# Editing a minibinder against Mini-ribonuclease 3

Target, bacterial Mini-ribonuclease 3: MDVSILENIKDKFGLADIDANGYSPLTLAFIGDSVFDLVVKTVVVERANRSANILHRKTSRIVRAQSQAQMVKWFIEKGILSDEELAIYKRGRNAKSPTTAKNASVGDYRKATGLEALIGYLYLKNRTSRIVELIKTGMELTDE

Starting binder: SRERIARQIKALRELLAAVKAADKDDPEAWARLREEYYELLDNADFAQEIKELLNEIDRRLNQ

Modelled complex:
Amino acid sequence: MDVSILENIKDKFGLADIDANGYSPLTLAFIGDSVFDLVVKTVVVERANRSANILHRKTSRIVRAQSQAQMVKWFIEKGILSDEELAIYKRGRNAKSPTTAKNASVGDYRKATGLEALIGYLYLKNRTSRIVELIKTGMELTDE
Amino acid sequence: SRERIARQIKALRELLAAVKAADKDDPEAWARLREEYYELLDNADFAQEIKELLNEIDRRLNQ
């Protein structure tokens, strides 16, 4: 019987259950970055058998901060996020961003960090279907 | 729309002026300015001047 990736990791590594609300928003974003990337890469690979360079370029366009910020703008405008989800997004958005370059869009990084914190939170709550739904909707709203 | 972008630029310019004038020892004033900033950030259109204004405001409020 297949269990979720999260439950399998916890079981095989002997990890305790920890309340996702106990993590900092940057820790949530750290995990969420990888989860978002995994979902997008899966979609990109399964859509077309292309060279690795093409797959990397397609993936990078979708996961970059500017694209994630556009998804967030639409999620907020269309009222797609629950109150719980919006609160987690805001915690990530408000977190201090020590690595932002001077010429980069700080706003895009804040919104992207908020989205990644939300995805990390949903992952740690084992809400896989919601993660995929949000990424699918975000990709559709940004013509991906 | 152009009108929506113009309204956002006006609001951001007013916020920047308020941040420049704010008393750094008044934590309630700074909290209100940050709240206004995040509201404008979430609703911001993708225009170059909006992005530049957001960057400058963020630098002053959060760094």

Every structure and outcome here is a computed prediction, not a measurement.

## The central loop and its flanking helices

Problem 1. Could A44Q strengthen the starting binder's predicted binding?

Solution. No, it likely weakens it greatly. Binder Ala44, in the loop after helix 2, only grazes target Lys73 and Lys111. With glutamine, no reliable pose emerges, perhaps because the loop needs a small residue here. The parent sequence, meaning the best design so far, changes only when a round improves on it.

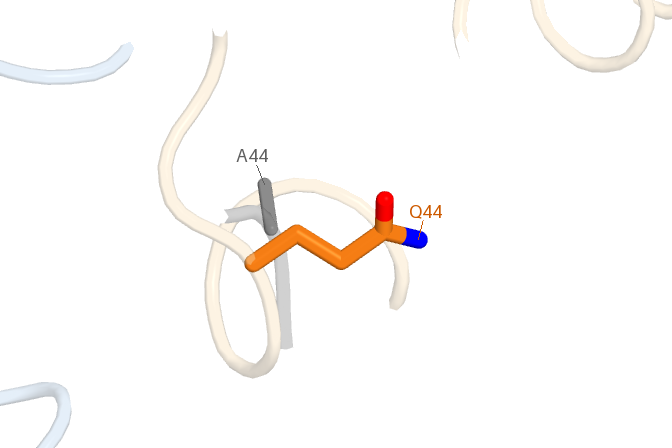
A44Q, with the old side chain gray and the new orange; target residues, blue in other close-ups, are too distant to draw. Only one of the repeated predictions is pictured each time, with dashes for its possible hydrogen bonds; the text follows the consensus of the predictions, so the two can differ.

Problem 2. After D42W+F46E, is the binder predicted to bind more or less avidly?

Solution. Far less avidly, it seems. Binder Asp42, on helix 2, rests against target Ile76, hydrogen-bonds to Tyr89 and forms a salt bridge with Arg93. Binder loop residue Phe46 lies against target Gln70. The variant cannot be placed confidently. Losing the aspartate is a plausible cause, but this round does not separate the edits.

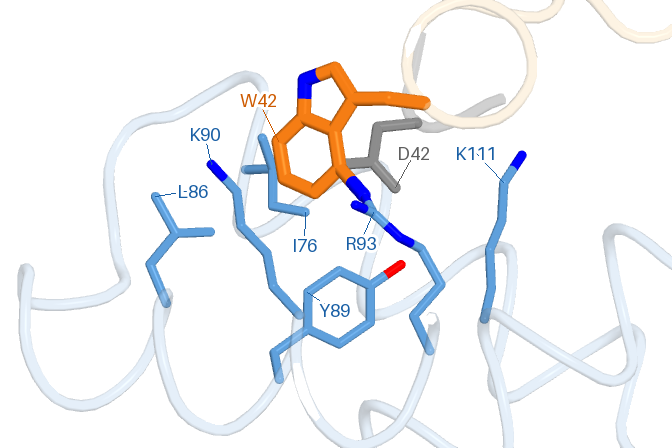
D42W among target residues including Ile76, Tyr89 and Arg93.

Problem 3. I need a binder at least as good as the parent sequence. Does K51E+Q63A clear that bar?

Solution. Yes, it is predicted to match it, though ties are not carried forward. On binder helix 3, Lys51 and Glu51 both lean on target Ser105, suggesting that charge matters little there. Terminal binder residue 63 makes no lasting contact in either form.

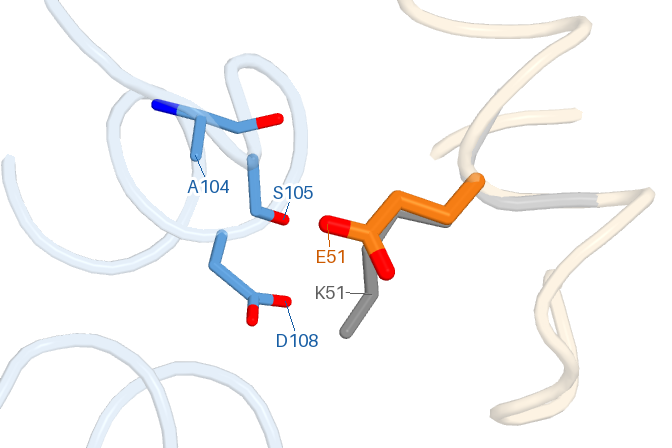
K51E beside target Ala104, Ser105 and Asp108.

Problem 4. Could D58M boost predicted binding?

Solution. No, it likely reduces it sharply. Binder Asp58, on helix 3, sits against target Val106 and pairs with the positive Arg110. Neutral methionine cannot form that salt bridge, which may explain why the pose becomes uncertain.

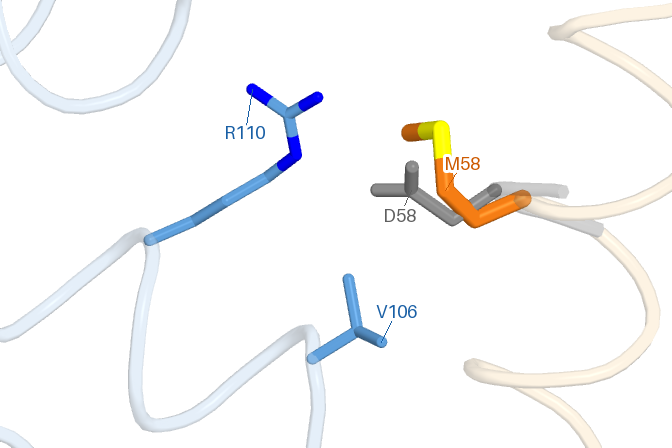
D58M beside target Val106 and Arg110.

Problem 5. After D45E, is modelled binding tighter or weaker?

Solution. Weaker, it seems. Binder loop residue Asp45 forms a salt bridge with target Lys73, and so does the longer glutamate. The contacts do not explain the loss.

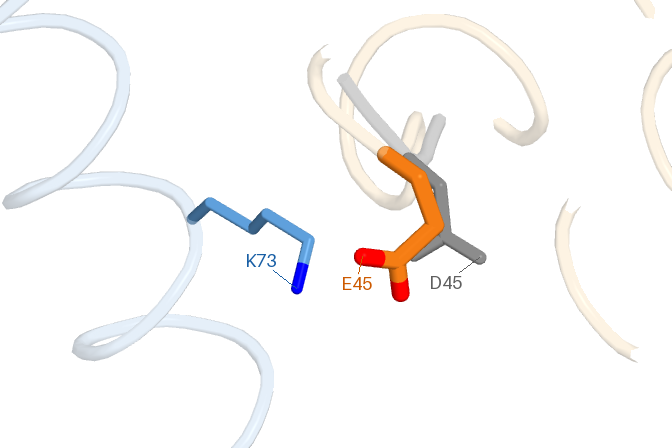
D45E beside target Lys73.

## Helix 2 and the target's Arg93

Problem 6. Does D42P at least equal the parent sequence?

Solution. No, it is predicted to fall far short, with no dependable pose. Proline cannot reproduce binder Asp42's bonds to target Tyr89 and Arg93. Lacking a backbone amide hydrogen, it may also distort helix 2.

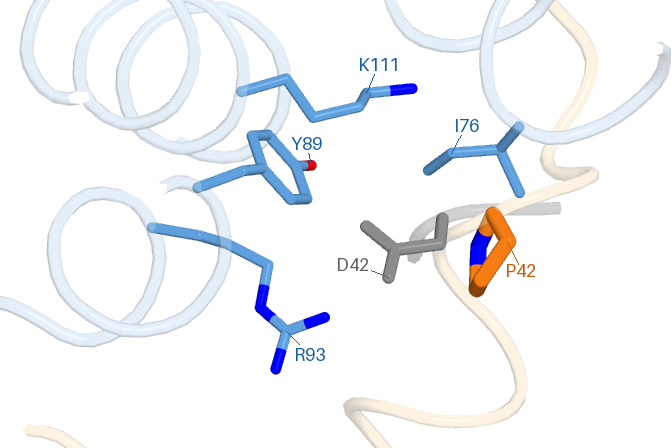
D42P laid onto the earlier design's pose, with target Ile76, Tyr89 and Arg93.

Problem 7. Could L41T tighten the binder's predicted hold?

Solution. No, it likely loosens it greatly. Binder Leu41, on helix 2, nestles among target Arg93, Gly107, Arg110 and Lys111. Threonine keeps the backbone hydrogen bond to Lys111 and still meets Gly107, but loses both arginines. Leucine's longer, nonpolar side chain probably suits their hydrocarbon stems. A new contact between binder Tyr38 and target Arg110 does not compensate.

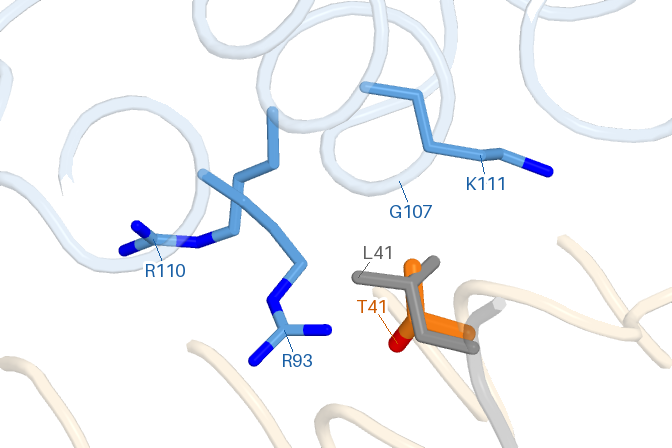
L41T among target Arg93, Gly107, Arg110 and Lys111.

Problem 8. After Y38S, is the binder expected to bind more or less avidly?

Solution. Much less avidly, it seems. Binder Tyr38, on helix 2, lies against target Arg93 and Asn94, which little serine scarcely reaches. The lost packing probably outweighs a new salt bridge between binder Lys51 and target Asp108.

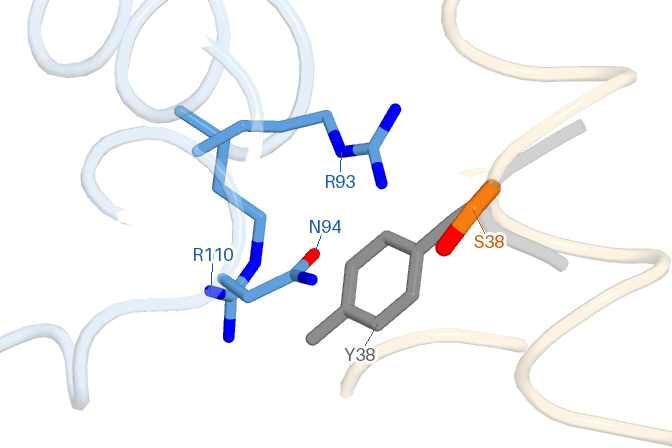
Y38S beside target Arg93, Asn94 and Arg110.

Problem 9. Does Y38F+E39D meet the standard of the parent sequence?

Solution. Yes, the prediction is about level. Binder Phe38 retains contact with target Arg93 and Asn94 and adds Arg110, while neighbouring binder residue 39 has no consistent partner either way. Together with round 8, this suggests that the ring matters more than the hydroxyl. Neither edit is kept.

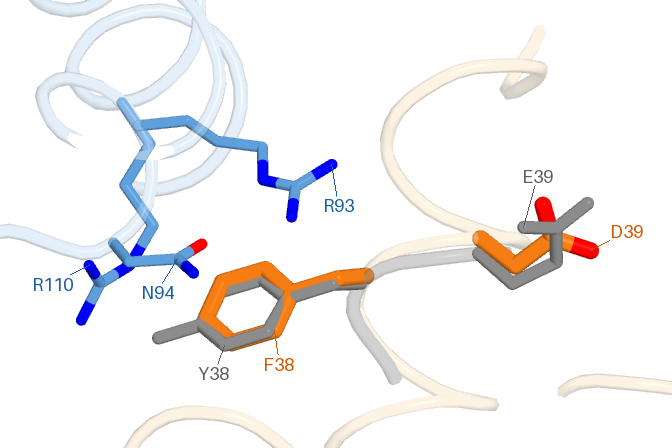
Y38F+E39D with target Arg93, Asn94 and Arg110.

Problem 10. Could D42Y raise predicted affinity?

Solution. No, it likely lowers it steeply, and the binder's placement becomes unreliable. Tyrosine can hydrogen-bond, but it is bulky and lacks the negative charge that seems to suit target Arg93.

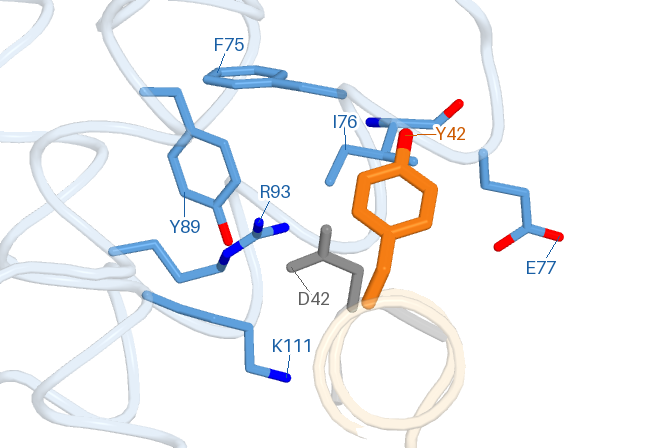
D42Y overlaid on the earlier design's pose, near target Ile76, Tyr89 and Arg93.

Problem 11. After D42R, is computed binding stronger or weaker?

Solution. Far weaker, it seems, again without a trustworthy pose. Arginine would bring a positive charge toward target Arg93. Since neutral replacements also fare badly, losing the compact carboxylate is a more general explanation than repulsion.

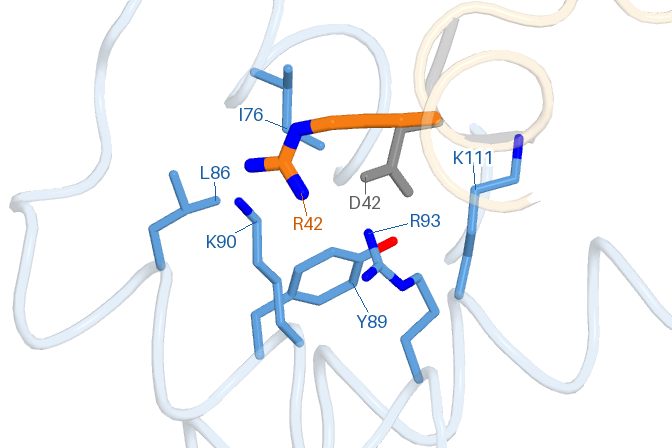
D42R overlaid on the earlier design's pose, near target Tyr89, Lys90 and Arg93.

## Helix 1, the loops and helix 3

Problem 12. I need to hold the level of the parent sequence. Does R13E manage that?

Solution. Yes, it is predicted to match it. Binder residue 13, on helix 1, has no persistent target contact with either charge, which probably explains the tolerance. The edit is not kept.

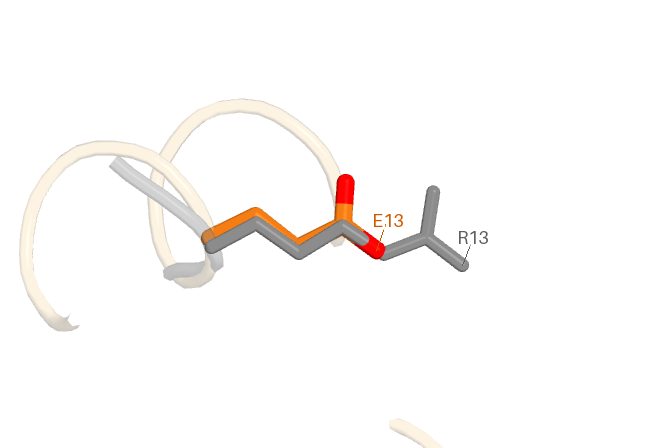
R13E, with no target residue near enough to draw.

Problem 13. Could F46P boost predicted binding?

Solution. Yes, it likely does, and the edit joins the parent sequence. Binder Phe46 touches target Gln70, whereas proline has no stable partner, so the contacts do not explain the gain. Proline might hold the loop in a useful shape.

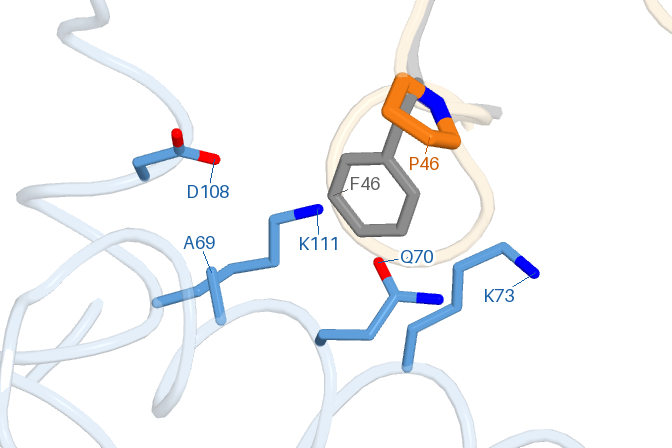
F46P with target residues including Gln70, Lys73 and Lys111.

Problem 14. After D25G+N62I, is the binder predicted to bind more or less avidly?

Solution. More avidly, it seems, and both edits carry forward. Binder loop residue 25 has no regular target contact before or after. On helix 3, binder Asn62 brushes target Lys96 and Arg110, and isoleucine here brushes only Arg110. These contacts do not account for the gain, and neither edit can be credited alone.

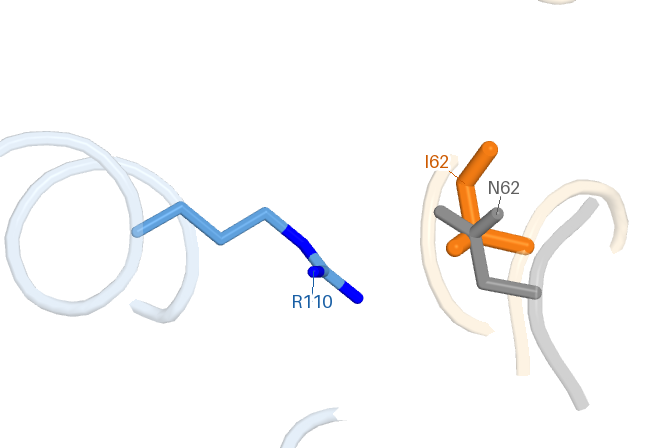
N62I beside target Arg110.

Problem 15. Does D58Y clear the bar set by the new parent sequence?

Solution. No, it is predicted to fall far short. Binder Tyr58 presses against target Val106 and Arg110 but forfeits the salt bridge. Binder Leu41 also loses target Arg110, and binder Asp45 its bridge to target Lys73. As with methionine, bulk appears no substitute for charge.

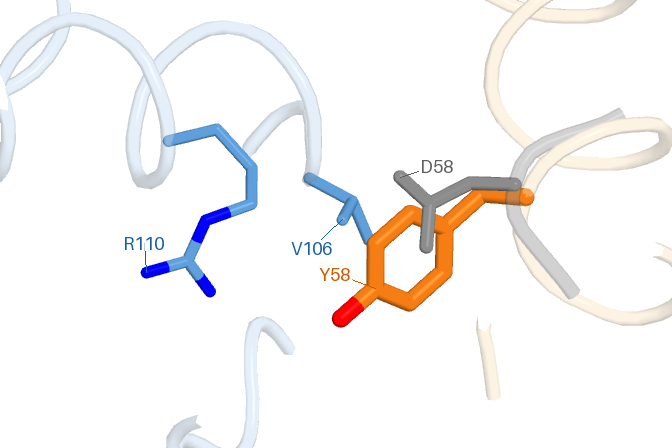
D58Y beside target Val106 and Arg110.

## Around the target's Glu77 and Ala104

Problem 16. Could N43V improve modelled binding?

Solution. Yes, it likely does, and the edit is kept. Binder Asn43, ending helix 2, only skims target Lys73, Ile76 and Glu77. Valine settles against Glu77, perhaps fitting the nonpolar part of its side chain.

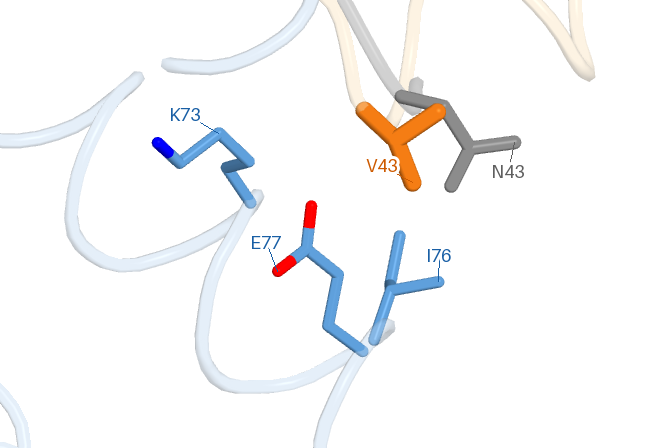
N43V beside target Lys73, Ile76 and Glu77.

Problem 17. After R4I+L41I, is predicted binding tighter or weaker?

Solution. Apparently neither, so the parent sequence stays. On helix 1, replacing binder Arg4 removes both a salt bridge to target Glu77 and a like charge near Lys73. Binder Ile41 keeps its packing and backbone hydrogen bond with target Lys111 but loses Arg93 and Gly107. Binder Val43 and Asp45 also release target Glu77 and Lys73, respectively. Reduced repulsion might offset these losses, but the contacts leave the tie largely unexplained.

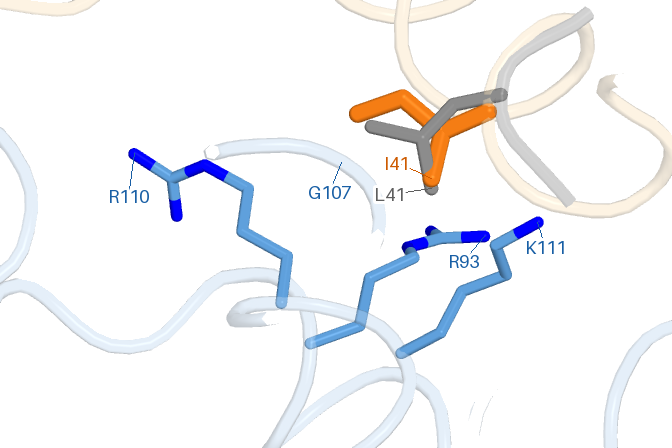
L41I among target Arg93, Gly107, Arg110 and Lys111.

Problem 18. Is N55V+I62F at least as good as the parent sequence?

Solution. No, the prediction falls far short. Binder Asn55, on helix 3, hydrogen-bonds to the backbone of target Ala104 and Val106. Valine's side chain cannot, and meets target Asn103 instead. Binder Phe62 rests on target Asn94 and Arg110, while binder Asp45 loses its bridge to target Lys73. The missing hydrogen bonds are a plausible cause, though neither edit is tested alone.

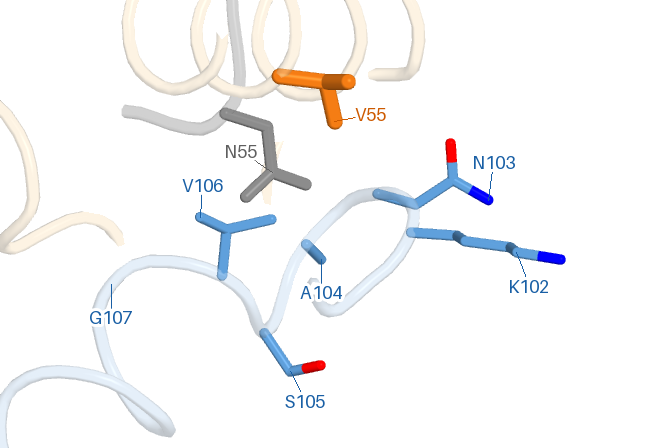
N55V beside target residues including Asn103, Ala104 and Val106.

## The whole interface

The best design carries D25G+N43V+F46P+N62I and is predicted to bind far better than the start: SRERIARQIKALRELLAAVKAADKGDPEAWARLREEYYELLDVADPAQEIKELLNEIDRRLIQ

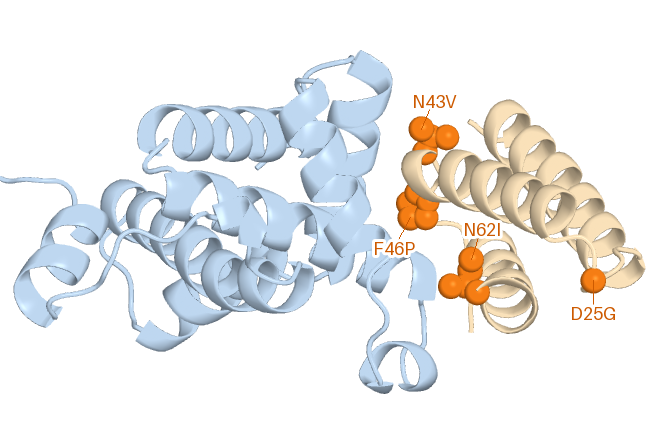
The final complex, with the target pale blue, the binder pale orange and side chains that differ from the start as orange spheres.

The predictions favor binder aspartates facing the target's positive charges: Asp42 at Arg93 and its neighbour Tyr89, Asp58 at Arg110, and Asp45 at Lys73. They also favor an aromatic ring at binder position 38 and a sizeable aliphatic side chain at 41, where isoleucine is tolerated alongside R4I. Binder Asn55 appears worth keeping for its hydrogen bonds to the target backbone.

At the binder's turn out of helix 2, Val43 and Pro46 each improve predicted binding. Elsewhere, Gly25 and Ile62 are supported only as a pair. The predictions disfavor removing the carboxylates at binder positions 42 and 58, putting small polar residues at 38 or 41, and lengthening 44 to glutamine or 45 to glutamate.